Side-chain choices in a minibinder against an archaeal polyketide cyclase

The starting design is an 80-residue minibinder whose three helices lie against a largely β-strand surface of its target, a polyketide cyclase from Archaea. All structures and binding outcomes described here are computed, not measured.

Target sequence: MPQFSFEKITTADRNTVYKIFSDYENYQKISSEFFPSIRIRSVRDNVAVVEEHLILGDDEFVIMAKHVTNEPVLHDVFVIGGDAKGSHIQEQFIEIPQGTKILVDVDFKLKGKMKIGGMFSKNRYLQNYEEILDNFIKIAEN

Starting binder: DLAELRRLEREADRTYEQMRDVRKRMKRRARRGEPPSPALARELSRLARRVSRLYERQLEVGYEYLVENSEEIYRRSKQQ

Predicted complex (target, then binder):
Amino acid sequence: MPQFSFEKITTADRNTVYKIFSDYENYQKISSEFFPSIRIRSVRDNVAVVEEHLILGDDEFVIMAKHVTNEPVLHDVFVIGGDAKGSHIQEQFIEIPQGTKILVDVDFKLKGKMKIGGMFSKNRYLQNYEEILDNFIKIAEN
Amino acid sequence: DLAELRRLEREADRTYEQMRDVRKRMKRRARRGEPPSPALARELSRLARRVSRLYERQLEVGYEYLVENSEEIYRRSKQQ
């Protein structure tokens, strides 16, 4: 099953980039076309459970996501409920002379009827996810 | 109370599938140039609220299981 990995480089400092990428409460405000709704279900220390409504490709996902933060270096998202249950995203933030390097590992699990959408739907989901992160970078650079 | 948690998960999965079906009908109308259907939008909103309530109940019943087993859930899904 394919895992998708990529990197992004930005001139913004690591602390700034990390805060934008891990601020799930703000996702709806800064990317409303991809996150029409965010609802915090629990926060205990560095672990939050968040109900996320997100649009990837032409599909809306309604998921329960566990966010685990290790500021300013690591942000993990585990999908623990919903159609993409079993998915995992890891974002690693590395200081470099030019700013910050972000290593992203995405493992989307398409279950049930979402498997019927096939490989093209998954590629569109991944493209939209990269677009969301590019937008986050633009915000961090301002 | 794993049995109740799994029942709630199945109910949420069924409700989400209904949401996808409604969204497909909305997309088909848009592709045909038809105006947005208020009835489909209301149905989608109703289904979304139901999923949200089901997630809330899942956390009430099994927070520790869901949160503490998230990595195991991920590991098991990788083996498929």

Helix 1 of the binder places Y16 against target F61, V62 and D83, while its R20 forms a salt bridge with D83. On helix 2, S52 hydrogen-bonds to target R41 and E51, and Y55 and L59 both touch target M64. Helix 3 reaches target R44, K66, F78 and H88. Every mutation below is made in the binder and judged against the reference, the best design so far.

1. S52N causes a large decrease in predicted affinity. In the starting design, this serine hydrogen-bonds to target R41 and E51, charged residues on neighbouring strands. The mutant cannot be placed reliably on the target, so its contacts are unknown. Asparagine is also polar, but its larger amide may not fit where a short hydroxyl does.

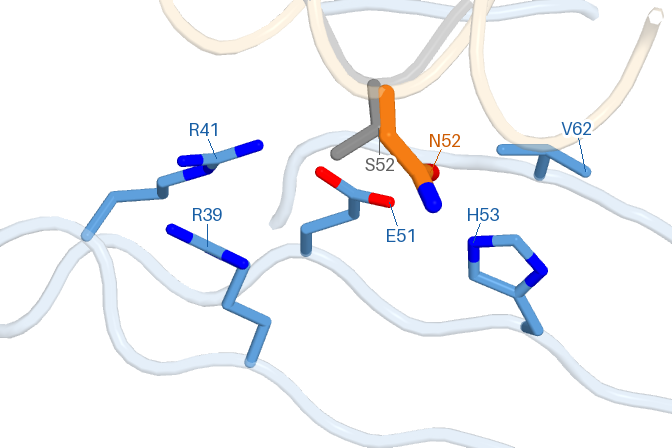
S52N laid onto the earlier design's pose, with the old side chain in gray, the new one in orange, and target R39, R41, E51, H53 and V62 in blue. The close-ups each come from a single predicted structure, whose polar contacts are dashed; some don't hold up in repeat predictions, and the text doesn't count them.

2. Y55F/S77D scores above the starting design and becomes the reference. Binder residue 55 gives up its hydrogen bond to the backbone of target V62, but still packs against E51, V62, I63 and M64 and now also meets G81 and G82. Binder residue 77 only grazes target K109, before and after. The contacts suggest a better-seated ring, although neither mutation is tested alone.

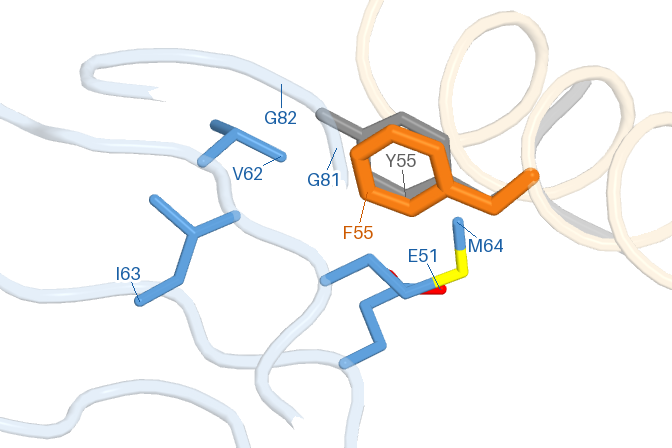
Y55F with target E51, V62, I63, M64, G81 and G82.

3. S52N, now made on the new reference, scores far below it. The serine hydrogen-bonds to target R39, R41 and E51, whereas asparagine keeps only R41 as a partner. Helix 1 gains some polar contacts and loses another. The likely cost is the disrupted network around binder position 52.

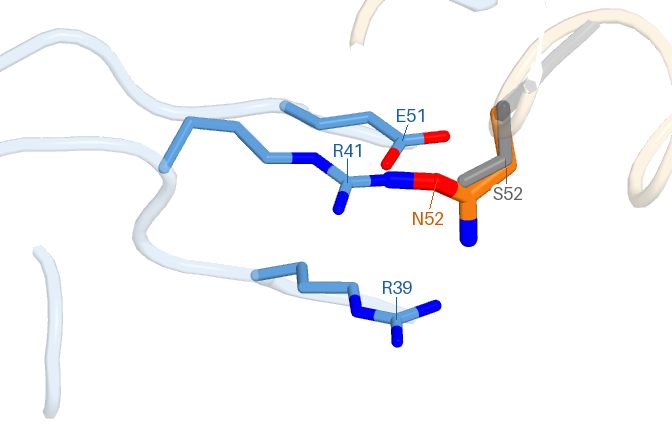
S52N beside target R39, R41 and E51.

4. With S52K/Q80D, the modelled interaction gets much weaker. The lysine lies against target E51, H53 and V62 but makes none of the serine's hydrogen bonds, and binder R23 and K27 lose polar links to target E60 and D58. Binder residue 80 has no lasting contact in either form, which makes the long lysine the more plausible cause.

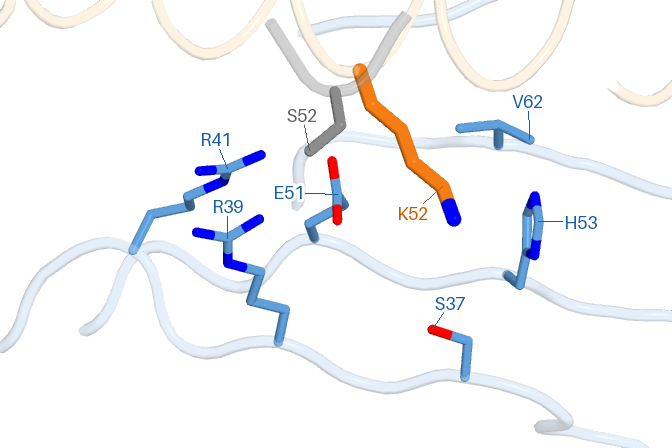
S52K among target S37, R39, R41, E51, H53 and V62.

5. The predicted effect of V67Y is strongly negative. On helix 3, the valine rests against target K66 and hydrogen-bonds to it through its own backbone. No dependable binding arrangement emerges for the tyrosine design. Perhaps the large ring prevents the close approach that a backbone hydrogen bond requires.

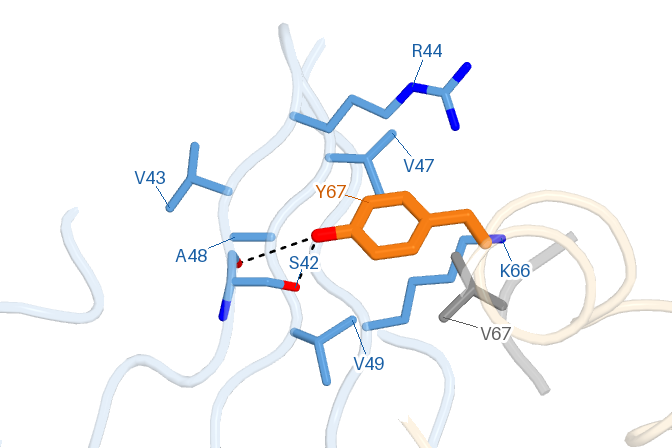
V67Y with target S42, V43, R44, V47, A48, V49 and K66.

6. E71V sharply decreases predicted affinity. The glutamate, also on helix 3, packs against target F78, a reminder that charged side chains have carbon atoms that can cover a ring. Valine loses that contact and only brushes target K66. Although more hydrophobic, it may simply be too short.

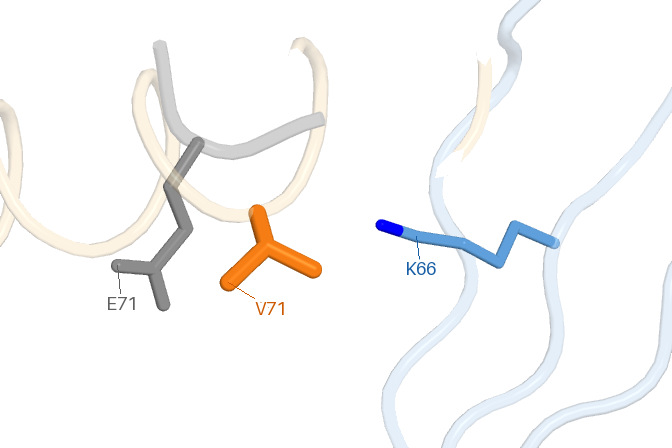
E71V near target K66, with the old binder laid onto the new pose.

7. E56F scores far below the reference. This helix 2 glutamate forms a salt bridge with target R41 in the starting design but hardly touches it in the reference, and the mutant's position on the target is uncertain. A negative charge near the arginine may be useful, but so light a contact does not explain the size of the loss.

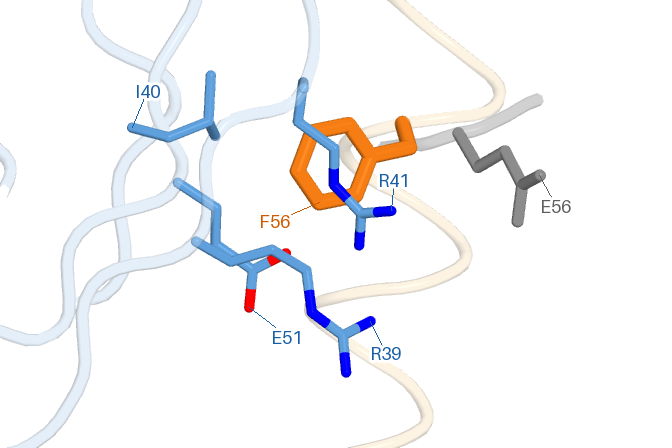
E56F laid onto the earlier design's pose, with target R39, I40, R41 and E51.

8. L59F makes the modelled interaction much weaker. The leucine on helix 2 sits against target R41, V49 and M64, a largely nonpolar patch bordered by the arginine. The phenylalanine design yields no trustworthy complex. Both residues are hydrophobic, so the difference probably lies in shape, with a branched side chain fitting more easily than a broad, flat ring.

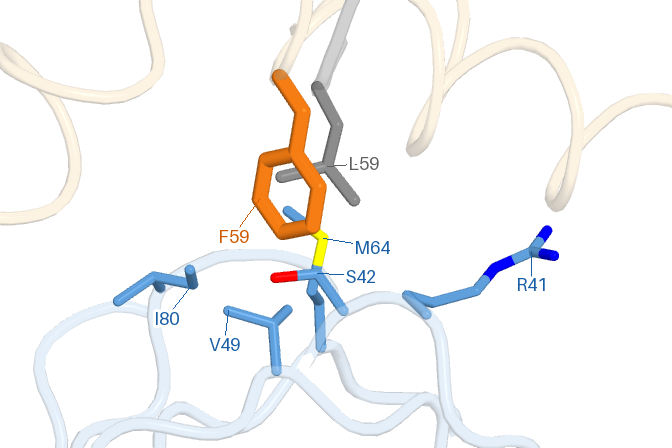
L59F with target R41, S42, V49, M64 and I80.

9. For R20M/F55Y, predicted affinity decreases steeply. In the reference, binder R20 only skims target M114, while binder F55 is well packed between target E51, V62 to M64, G81 and G82. The mutant has no reliable placement. Restoring the hydroxyl may undo the gain of design 2, but the starting design accommodates that tyrosine, and the two mutations' effects cannot be separated.

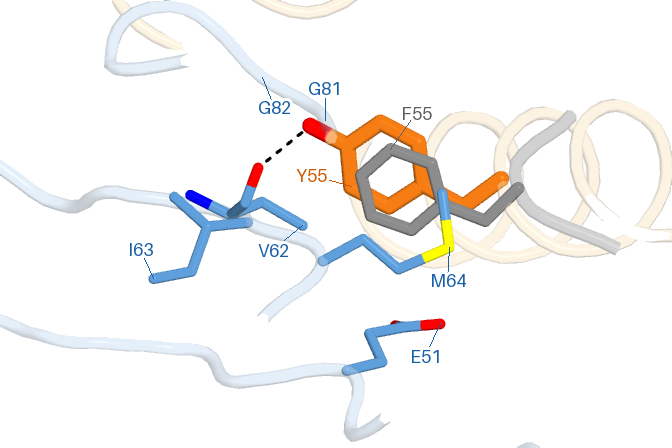
F55Y against target E51, V62, I63, M64, G81 and G82.

10. S52R has a large negative predicted effect. The arginine forms a salt bridge with target E51 and a hydrogen bond with S37, but the serine's bonds to target R39 and R41 disappear, as does the bond from binder K27 to target D58. As with asparagine and lysine, a larger residue seems unable to reproduce the serine's network, and a new salt bridge does not compensate.

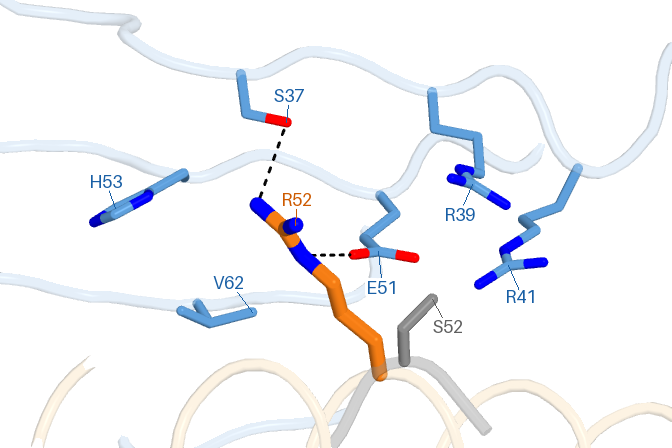
S52R among target S37, R39, R41, E51, H53 and V62.

11. R6W/K27R leaves predicted affinity about unchanged and is not carried forward. Binder position 6 makes no persistent target contact with either side chain. Binder K27 has a hydrogen bond to the backbone of target D58 and a salt bridge with D59, whereas arginine merely grazes D58. A salt bridge appears between binder D21 and target K113, so either the changes offset each other or these contacts matter little.

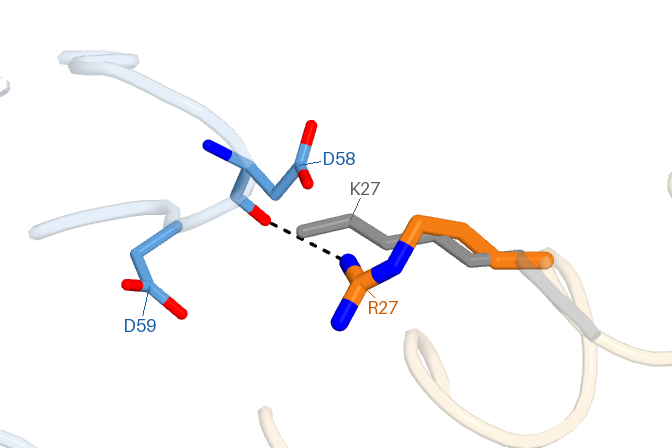
K27R beside target D58 and D59.

12. L59W scores far below the reference. The leucine's packing against target R41, V49 and M64 gives way to a complex too uncertain to interpret. Tryptophan is larger still than phenylalanine, which supports the inference that this patch is poorly suited to aromatic bulk.

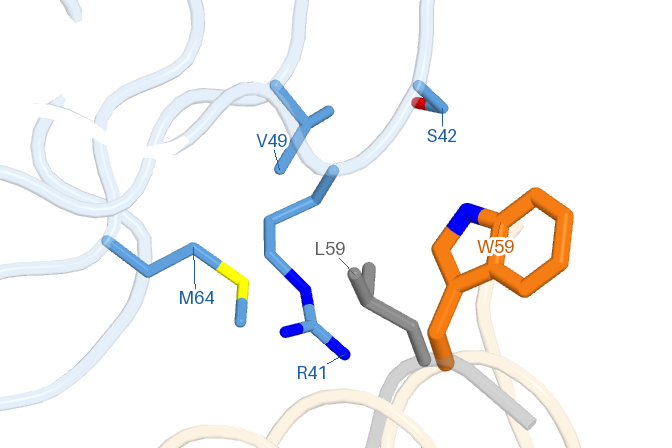
L59W with target R41, S42, V49 and M64.

13. R20Y increases predicted affinity, and this design becomes the reference. Where arginine barely reaches target M114, tyrosine packs against both K113 and M114 in a target helix. The ring plausibly offers a better surface for the methionine and the lysine's carbon chain. Nearby, binder D21 gains packing and a salt bridge with K113, while binder Y16 loses its packing on target V62 and gains a hydrogen bond to the backbone of G82.

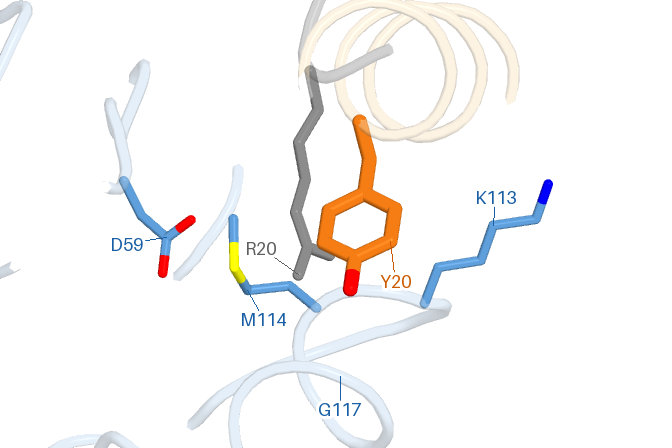
R20Y with target D59, K113, M114 and G117.

14. The modelled interaction gets far weaker with S70M/Y74G. In the reference, binder S70 hydrogen-bonds to target K66, and binder Y74 lies against target H88 and D107. Methionine lacks the hydroxyl, while glycine removes the ring and tends to destabilize helices. Either could do harm, and the mutant gives no credible bound structure to help distinguish them.

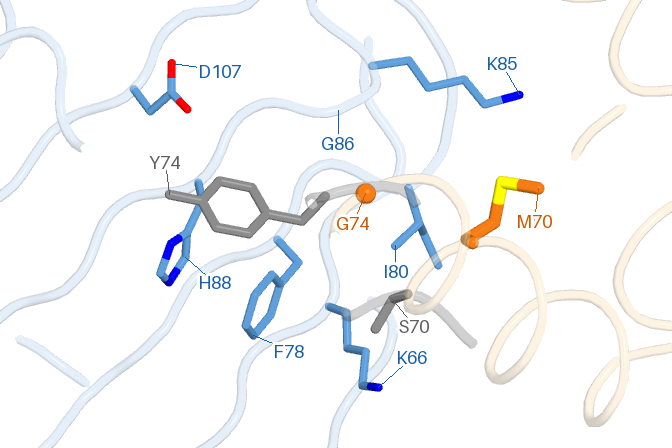
S70M/Y74G with target K66, F78, I80, K85, G86, H88 and D107.

15. L59F, repeated on the reference that carries Y20, greatly decreases predicted affinity. Leucine still contacts target R41, V49 and M64, and the phenylalanine design again cannot be positioned with confidence. The improvement on helix 1 evidently does not rescue this change on helix 2.

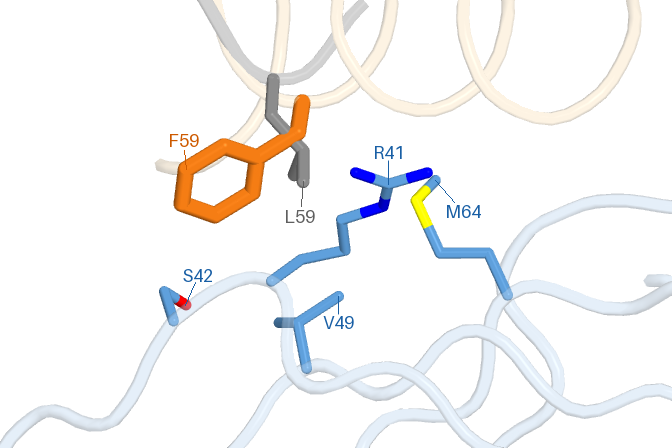
L59F beside target R41, S42, V49 and M64.

16. Y16L has a large positive predicted effect and gives the new reference. The tyrosine touches target G82 and hydrogen-bonds to its backbone; leucine drops that bond but packs against V62, G82 and D83. Elsewhere, binder D13 and E71 gain salt bridges to target K111 and K66, and binder Q58 meets target M64. Binder K27 and K78 lose their salt bridges, and D21 loses its packing. The smaller nonpolar residue may let the whole binder settle into a better fit.

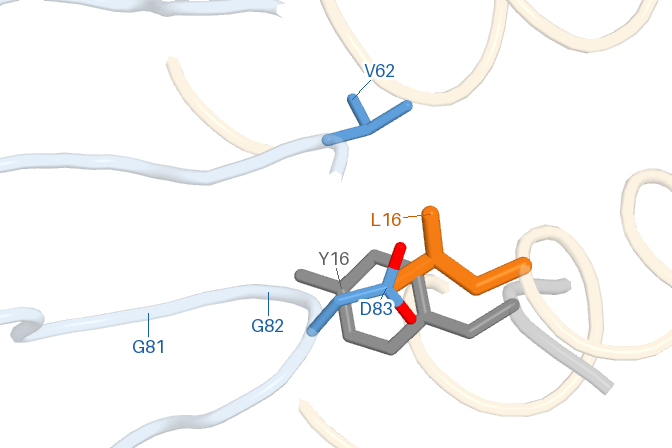
Y16L with target V62, G81, G82 and D83.

17. F55L/L59K scores far below the reference. Both original residues pack around target M64, and without them no convincing complex is obtained. Leucine offers less surface than the ring at binder position 55, and lysine would bring a charge next to target V49 and M64. Both are plausible penalties, but their shares are unknown.

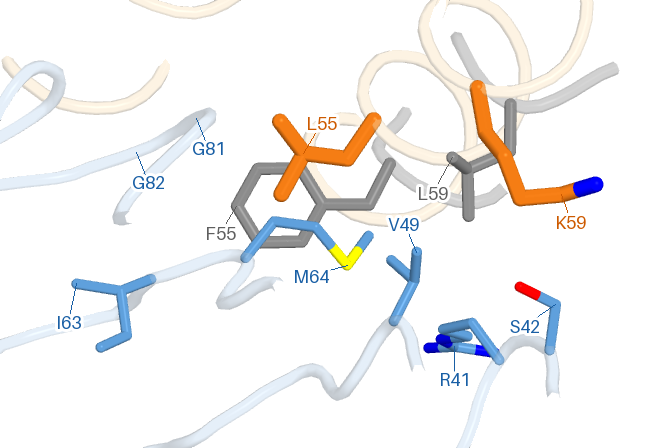
F55L/L59K with target R41, S42, V49, I63, M64, G81 and G82.

18. With K27R/L59F, predicted affinity decreases, and the reference stands. Binder R27 keeps the hydrogen bond to the backbone of target D58. The phenylalanine now has an interpretable position against target R41, S42 and V49, but neither it nor binder Q58 packs against target M64. Binder Y63 gains a hydrogen bond to target R44. Given the earlier L59F results, poorer coverage of M64 is a reasonable explanation, though K27R may contribute.

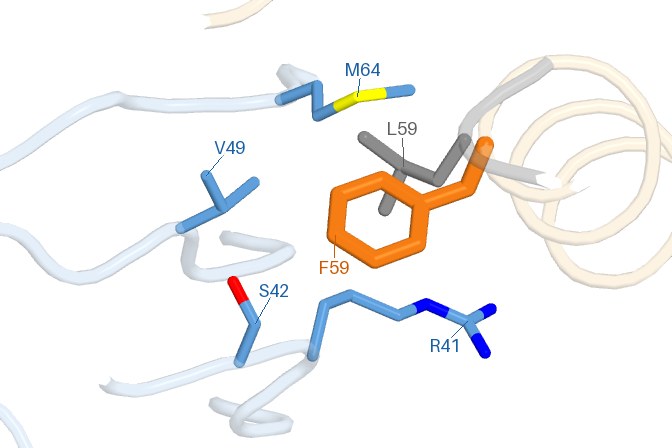
L59F and the surrounding target residues R41, S42, V49 and M64.

The best design overall is design 16, which carries Y16L/R20Y/Y55F/S77D. It scores far above the starting design, and its interface is predicted with confidence.

Final binder: DLAELRRLEREADRTLEQMYDVRKRMKRRARRGEPPSPALARELSRLARRVSRLFERQLEVGYEYLVENSEEIYRRDKQQ

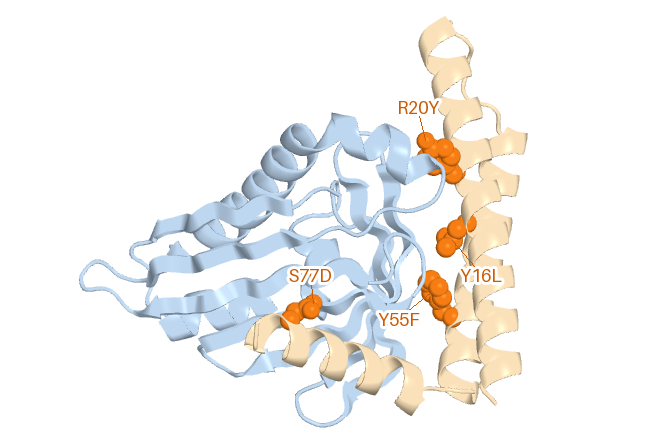
The whole final complex, with the target in pale blue, the binder in pale orange and the side chains that differ from the start as orange spheres.

The predictions favor a binder that covers target V49, V62, M64 and the surface around G82 with well-fitted nonpolar side chains: leucine at binder positions 16 and 59, and phenylalanine at 55, though the gain for that last choice comes paired with S77D. Tyrosine at binder position 20 extends the packing to target K113 and M114. At positions 16 and 55, the preferred designs give up a tyrosine hydrogen bond and gain packing.

Beside this patch, the predictions favor a small serine at binder position 52, bonded to target R39, R41 and E51. They also favor keeping binder V67, S70 and E71 around target K66, and binder Y74 against target F78 and H88, although S70 and Y74 are only tested together. The binder changes to avoid are larger residues at 52, aromatic rings at 56, 59 or 67, valine at 71, and the pairs R20M/F55Y, F55L/L59K and S70M/Y74G. On this target, predicted affinity appears to depend more on the fit of each side chain than on added bulk or hydrophobicity.